Nanobody variants against HtxG

The target is the putative C-P lyase subunit protein HtxG from Stutzerimonas stutzeri.

Target sequence: MMNETGMAAAPAEAAWRIWQAPRQQTAFRQLMTAFSYPGRVVPLADGAESALLLVLTTLVDSACALADPLHALSSDDLRRLGVRSASVEAAEFVLADGNRLLEATPRLGSLENPEQGATVVMRVSRFGEGPHLRLTGPGIQHEQVLQVSGIDPGWWKQRSEWNAHFPLGVDLILVSGHEVAVLPRTTHINLKGAH

Starting nanobody, numbered sequentially along the chain: QVQLQESGGGLVQAGGSLRLSCTTSGFTHRLDATSWFRQAPGEEREFVGEIYVAFNFIRYADSVKGRFTISRDNAKNTFYLQMNSLKTEDTAVYYCARRFGLLMYPGPSFFVPWGQGTQVTVSS

This is the structural model for those sequences.
Amino acid sequence: MMNETGMAAAPAEAAWRIWQAPRQQTAFRQLMTAFSYPGRVVPLADGAESALLLVLTTLVDSACALADPLHALSSDDLRRLGVRSASVEAAEFVLADGNRLLEATPRLGSLENPEQGATVVMRVSRFGEGPHLRLTGPGIQHEQVLQVSGIDPGWWKQRSEWNAHFPLGVDLILVSGHEVAVLPRTTHINLKGAH
Amino acid sequence: QVQLQESGGGLVQAGGSLRLSCTTSGFTHRLDATSWFRQAPGEEREFVGEIYVAFNFIRYADSVKGRFTISRDNAKNTFYLQMNSLKTEDTAVYYCARRFGLLMYPGPSFFVPWGQGTQVTVSS
């Protein structure tokens, strides 16, 4: 990679690009693809970039409230994001880990303002390994299969309860390595047919 | 509490131009979007295009790409649809709506609220 002077960027300087608007604009296009095609594994980050952090630098700003109950972010990254800290119940964005259930209910929105439902950004172990999730709904022609490991099965029960009264609910962004996949609240996960 | 008000419609000759305006409530989230739809007599509402707060990301339906331009003025909470090279097929009532959440919903049932619309008539 080249910096603005035409010299190859050091690895730490390459990772800095996620804090800059041009990189975030490219990531926003990638994320909108992921939202449009639920369950599709989409490359997001590369090299030294953190995909989790790139999701956040792209989607949040200082007006957003963030819950990080498991302390996934460093103090420096939290300061640089400039977000307000909030409880799981109050936050617009909730950081999670697939191997640990949330102990509180995130924001679900309302009929008048369903957009106030939280976005849960969840670290998972690996795409292409583990159980097969069979997905249907908007953005899926017939059936989309998502294979992913590192998610406690109780997450699917929680999600089903949160999304029970559409348009209320939460949207889920799964992150592993440099990749993401999105499970919007409109996506149905067929657990009974998964073998 | 959220209100949408479209204006700028009218009668125009084919090949002409019109600029529609949509005034709405302020934005609460960088993932908010405002969308333009249109409805010809006897047809369902058709997506025209949308603009997100984030990065001013803009999408257009294929039928209007290159002819229509969406923009916004955040200070006035106003969105514009500049329509150029108008065709008789562009005759419709034009609506603006707010898209909710991060979701790319495929139909207008996801948009609340709707405005009353503004009539555009393109004569040959």

All structures and outcomes here are computed predictions, and none has been checked by experiment.

Does F57→Y/L102→V/F110→L raise predicted binding over the starting nanobody, the first template? It doesn't; modelled binding is about level, and the template stays. In CDR2, Y57 covers target F28, R29 and M32 as phenylalanine did. In CDR3, the shorter V102 keeps target F35 and trades T119 for S36 and P184, while L110 only grazes target F166. The pose shifts, and new contacts elsewhere may offset the losses.

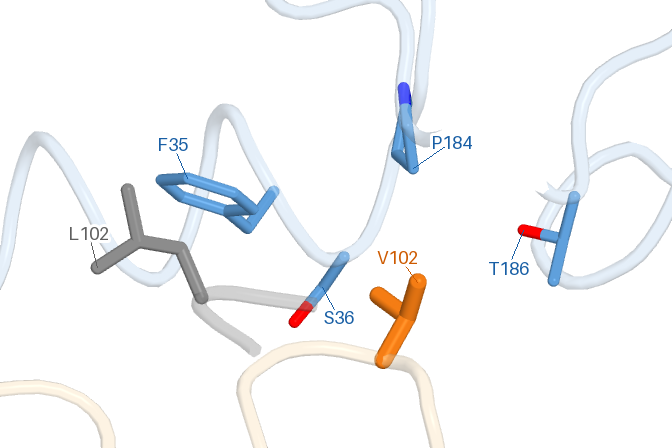
L102→V beside target F35, S36 and P184, with the old binder laid onto the new pose, the old side chain gray, the new one orange and target residues blue. Only one of the repeated predictions is pictured each time, with dashes for its possible hydrogen bonds; the text counts only contacts that most of the models share.

Is predicted binding preserved, improved or reduced following H29→Y/F55→N/F57→Y? Reduced, so the edits are dropped. In the template, H29 of CDR1 rests on target F93, and F55 of CDR2 on the helical target residues Q24, Q25 and F28. The variant cannot be placed reliably, so its contacts are unknown. Y57 was tolerated in the previous step, which makes the lost F55 ring a plausible cause, though Y29 may share the blame.

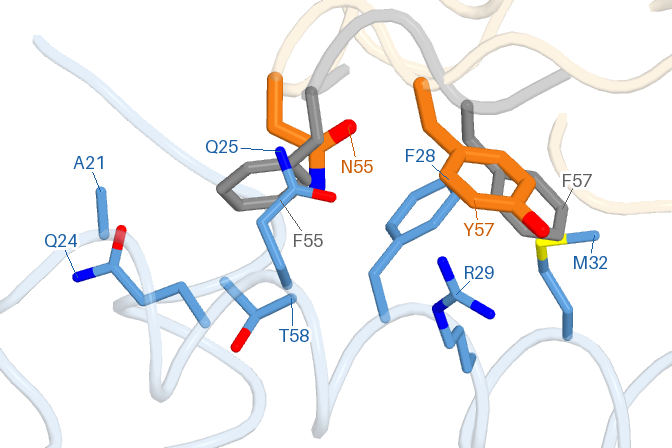
F55→N/F57→Y near target Q24, Q25, F28, R29 and M32.

What is the binding consequence of R30→L/F55→T/G101→R? Greatly reduced predicted binding, and the template stands. Its R30 hydrogen-bonds to the backbone of target T58 and L59 and forms a salt bridge with target D61, which a leucine side chain cannot do. Threonine removes the ring at 55, and arginine adds bulk where G101 of CDR3 just brushed target E115. Any of these could hurt, and there is no dependable pose to tell them apart.

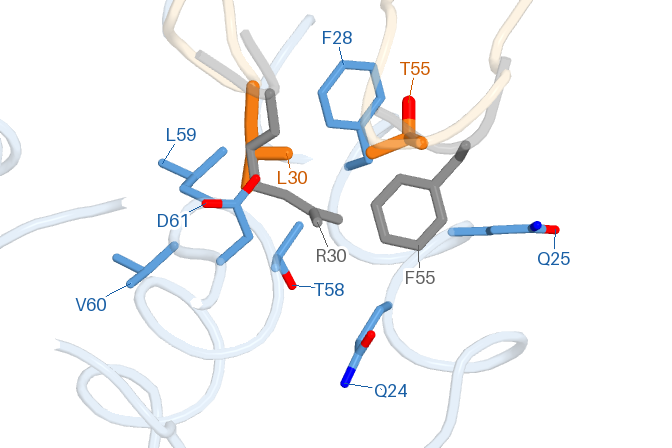
R30→L/F55→T with target Q24, F28, T58, L59 and D61.

Does T28→N/L102→R give better predicted affinity than the template has? No, about equal, and neither edit is kept. N28 in CDR1 makes faint contact with target D61 and A63, where threonine had no regular partner. R102 leaves target F35 and T119 to lie against E92 and hydrogen-bond to the backbone of E115 and G117, apparently an even exchange of nonpolar for polar contact.

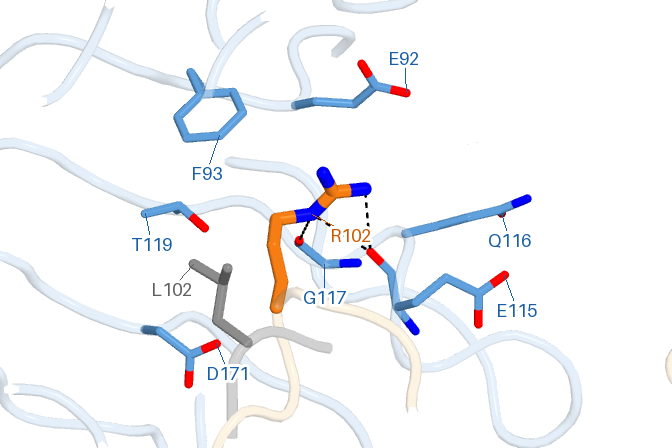
L102→R among target E92, E115, G117 and T119.

Does Y52→I/L103→R strengthen modelled binding? It doesn't; the prediction is essentially flat, and the template is unchanged. I52 in CDR2 meets target F28 and M32 as tyrosine did, suggesting that a ring is optional there. In a shifted pose, R103 of CDR3 contacts target F35 and D171 and hydrogen-bonds to T119 and the backbone of E115 and G117. Its charge also lies near target R185, the leucine's former partner, and repulsion may cancel those gains.

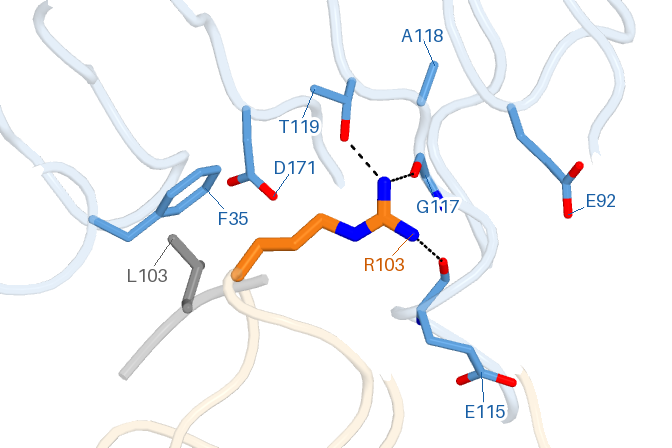
L103→R with target F35, E115, G117, T119 and D171.

Following R30→K/L103→S, is computed binding preserved, improved or reduced? Preserved, though the edits are not carried forward. K30 loses the salt bridge to target D61 but still bonds to the target backbone, now at T58 and V60. The small S103 gives up target R185 and only skims the surface as the pose moves. Lysine seems a workable hydrogen-bond donor at 30, and leucine appears to contribute little at 103.

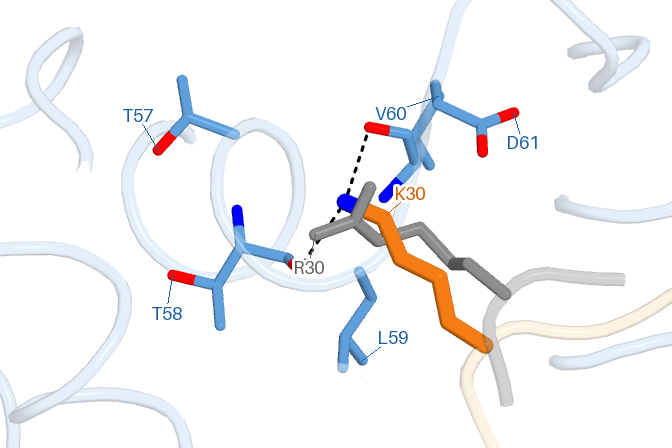
R30→K beside target T58, L59, V60 and D61.

What does H29→W/R59→K mean for binding? Predicted binding is much the same, so the template remains. The larger W29 keeps target F93 and adds C64 and E92, while position 59 in CDR2 hardly reaches target S36 with either side chain. CDR3 meanwhile loses the contacts of L103 with target R185 and P106 with target P138, perhaps balancing the wider ring.

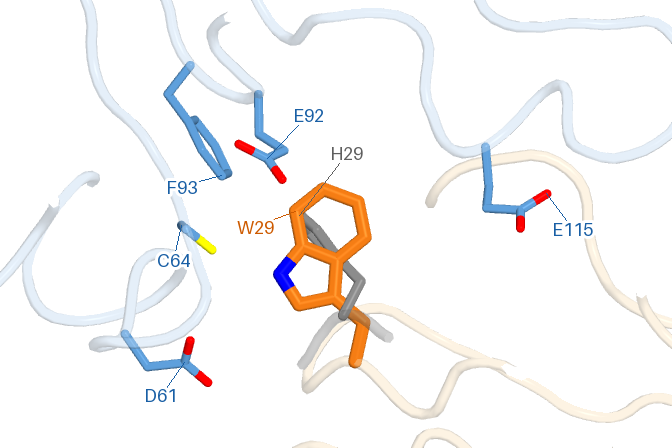
H29→W with target C64, E92 and F93.

Does R30→K/Y52→F/Y105→D beat the template in predicted affinity? Yes, and this variant becomes the template. K30 hydrogen-bonds to the backbone of target T57, T58 and V60, in place of arginine's backbone bonds and salt bridge. F52 stays on target F28 and M32, nonpolar neighbours that may suit a ring without a hydroxyl. D105 in CDR3 loses the tyrosine's contact with target F166 and scarcely meets P138. The contacts do not clearly explain the gain, and no single edit can be credited.

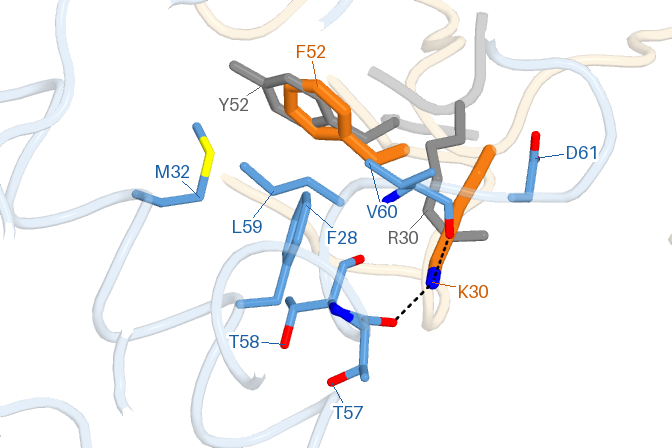
R30→K/Y52→F with target F28, M32, T57, T58 and V60.

Does K30→R/F57→S/F110→Y raise predicted binding? It doesn't; it lowers it, and the edits are set aside. R30 recovers the salt bridge with target D61, and Y110 extends from target P167 to L111 and F166. S57, however, retains only target F28, letting go of R29 and M32. Reduced cover of that helix is a possible cause, as are the lost contacts of binder L102 with target M32 and binder L103 with target P184.

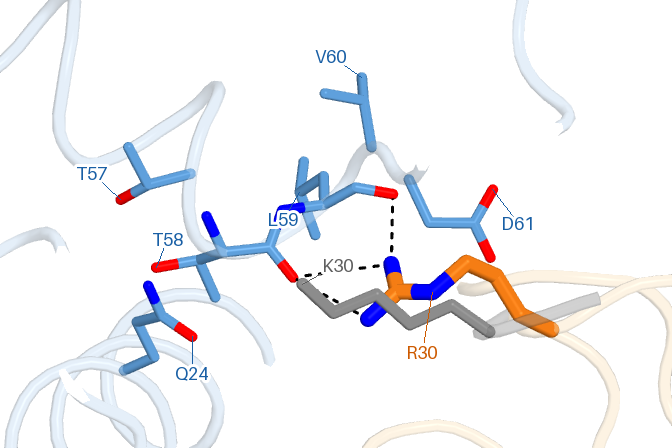
K30→R near target T58, L59, V60 and D61.

Is modelled binding preserved, improved or reduced by A54→M/M104→N/F110→N? Reduced, and the template holds. M54 in CDR2 touches target F28 just as alanine did. N104 in CDR3 keeps target F35 and S36 and adds hydrogen bonds to T186 and the backbone of F35 and P138, while N110 loses the ring's contact with target P167. The new bonds may not repay the cost of taking polar groups out of water and removing hydrophobic ones.

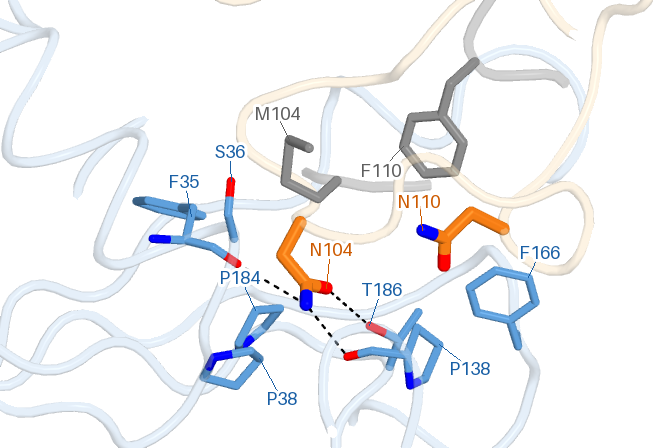
M104→N/F110→N with target F35, S36, P138, F166 and T186.

How does H29→R/F57→A/S109→E affect binding? It leaves predicted binding roughly unaltered, and the template too. As the pose shifts, binder position 29 moves from target C64 to E115, bonding to its backbone but nearing the positive target R185. E109 in CDR3 settles against target F166, where serine only grazed P114. A57 gives up nearly all of the ring's hold on the target helix, so a loss there may mask a gain elsewhere.

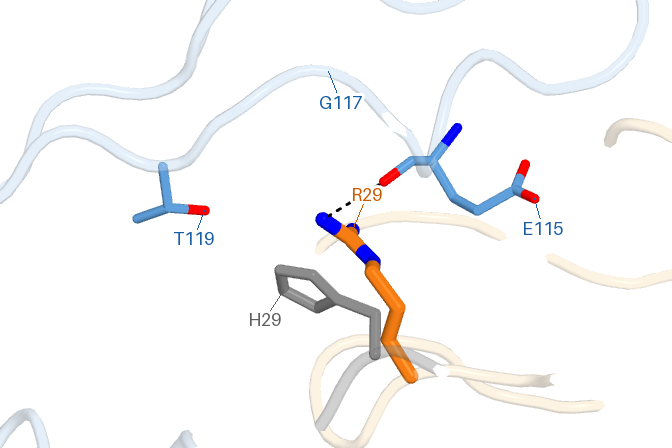
H29→R with target E115, G117 and T119, the old binder laid onto the new pose.

Does S109→E alone give better predicted affinity than the template has? Yes, and E109 joins the template. It again lies against target F166, while binder F100 gains target F166 and P167 and binder R98 gains target E115. This improvement belongs to one edit. No salt bridge appears for the glutamate, so its reach or its influence on CDR3 may matter more than its charge.

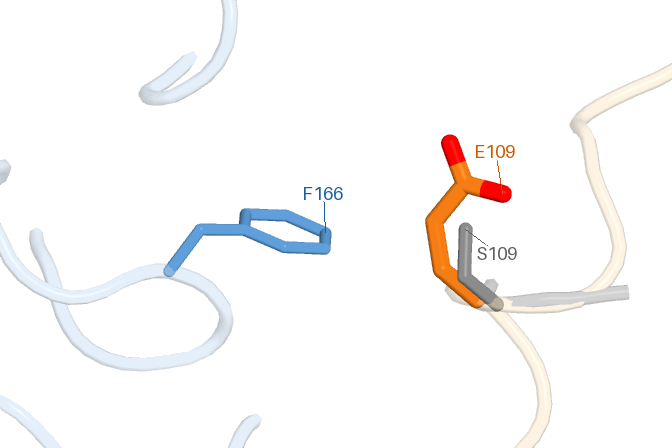
S109→E beside target F166, the old binder laid onto the new pose.

Does F55→K/F57→W increase computed binding? It doesn't; it lowers it, and both edits are discarded. K55 hydrogen-bonds to target Q24 and the backbone of T57 but abandons Q25 and F28. W57 spans target Q25, F28, R29 and M32, where this template's F57 meets only M32. The larger ring at 57 seems unable to make up for the one removed at 55, although the edits are not tested separately.

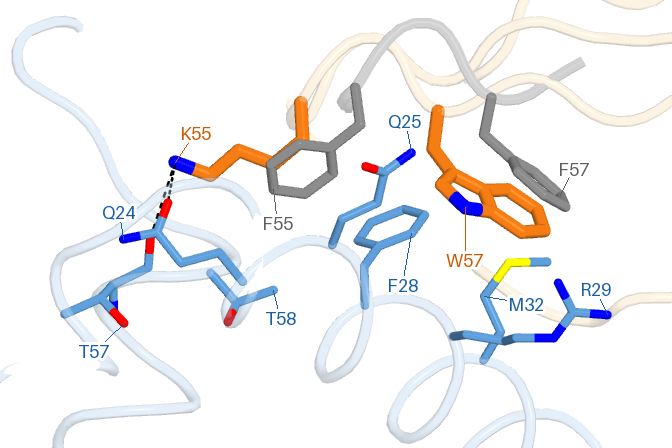
F55→K/F57→W with target Q24, Q25, F28, M32 and T57.

Is predicted binding preserved, improved or reduced after H29→R/L103→W/V112→G? Improved, and all three edits enter the template. Where L103 touched target S36, W103 spreads across target F166, D171, P184, R185 and T186. Binder R29 makes only glancing contacts, like the histidine before it, and G112 in CDR3 releases target E112 and P114. The broad indole is the likeliest contributor, but this step does not isolate it.

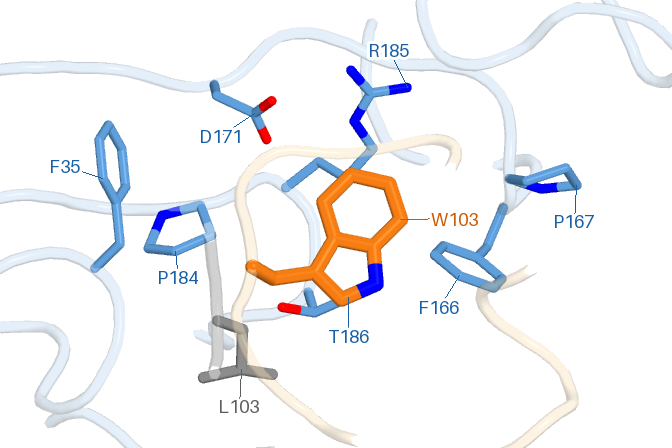
L103→W among target F166, D171, P184, R185 and T186.

What follows for binding from A54→I/R98→K/W103→Y? Weaker predicted binding, so the template is retained. I54 finds nothing beyond target F28, which alanine already reached. K98 in CDR3 loses arginine's salt bridge with target E115, and Y103 meets only target F35 and P184. The smaller footprint fits a preference for tryptophan at 103, though the other edits may also carry a cost.

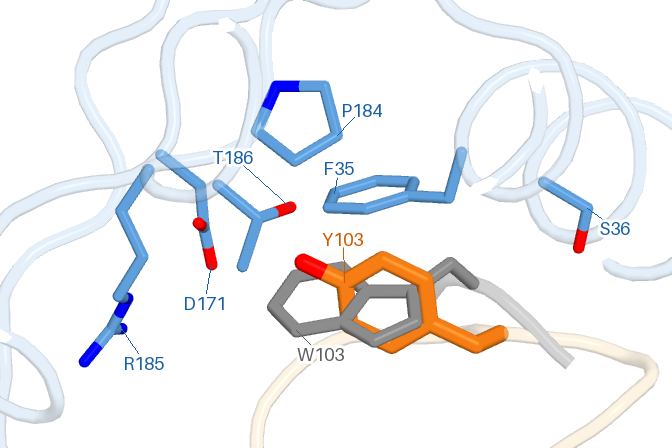
W103→Y with target F35, D171, P184 and R185, the old binder laid onto the new pose.

Does K30→R/D105→Y give better predicted affinity than the template has? Yes, far better, and both edits are kept. R30 holds on to target T57 and D61, trading bonds to the backbone of T58 and V60 for one to Q24. Where D105 met only target P138, Y105 lies against P38, P138, G139 and T186 and hydrogen-bonds to T186 and the P138 backbone. A ring with a polar tip plausibly suits these proline-containing loops. Both residues were replaced in an earlier favorable step, so their value seems to depend on the surrounding sequence.

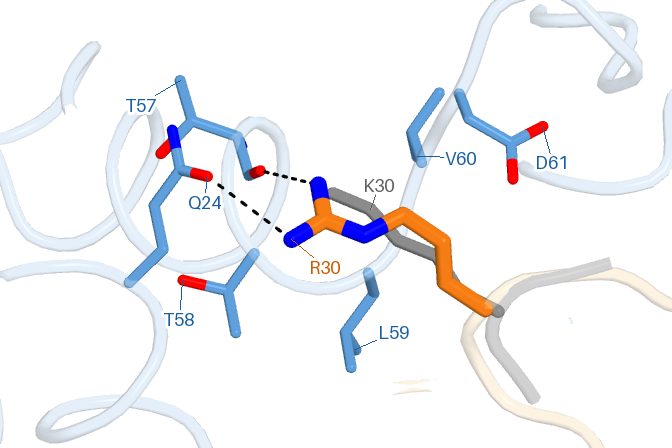
K30→R with target Q24, T57 and D61.

The best design overall carries H29→R/Y52→F/L103→W/S109→E/V112→G and is predicted to bind far better than the start: QVQLQESGGGLVQAGGSLRLSCTTSGFTRRLDATSWFRQAPGEEREFVGEIFVAFNFIRYADSVKGRFTISRDNAKNTFYLQMNSLKTEDTAVYYCARRFGLWMYPGPEFFGPWGQGTQVTVSS

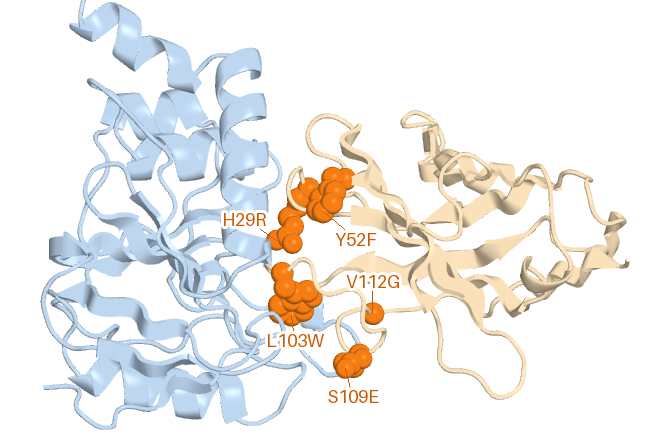
The whole final complex, with the target pale blue, the binder pale orange and side chains that differ from the start as orange spheres.

What, then, does HtxG want from a binder? The predictions favor a hydrophobic CDR2 face, made of F52, A54, F55 and F57, against the target helix around F28. At binder position 30 they favor a long, positive hydrogen-bond donor, arginine or lysine depending on context, for the target backbone from T57 to V60. A salt bridge to target D61 appears unnecessary.

In CDR3 they favor large aromatic and nonpolar side chains: F100 on target P114, E115 and F166, L102 and M104 around target F35, W103 along target P184 to T186, and Y105 and F110 by target P138. Glutamate at binder 109 is the only edit shown to help the prediction on its own, though it has no steady contact in the final complex.

The predictions argue against replacing binder F55 with a polar residue, enlarging A54, or putting leucine at 30. Every variant with such a change ranks lower, although each carries other edits too. Giving up hydrophobic contact for extra hydrogen bonds brings no reliable predicted gain on this surface.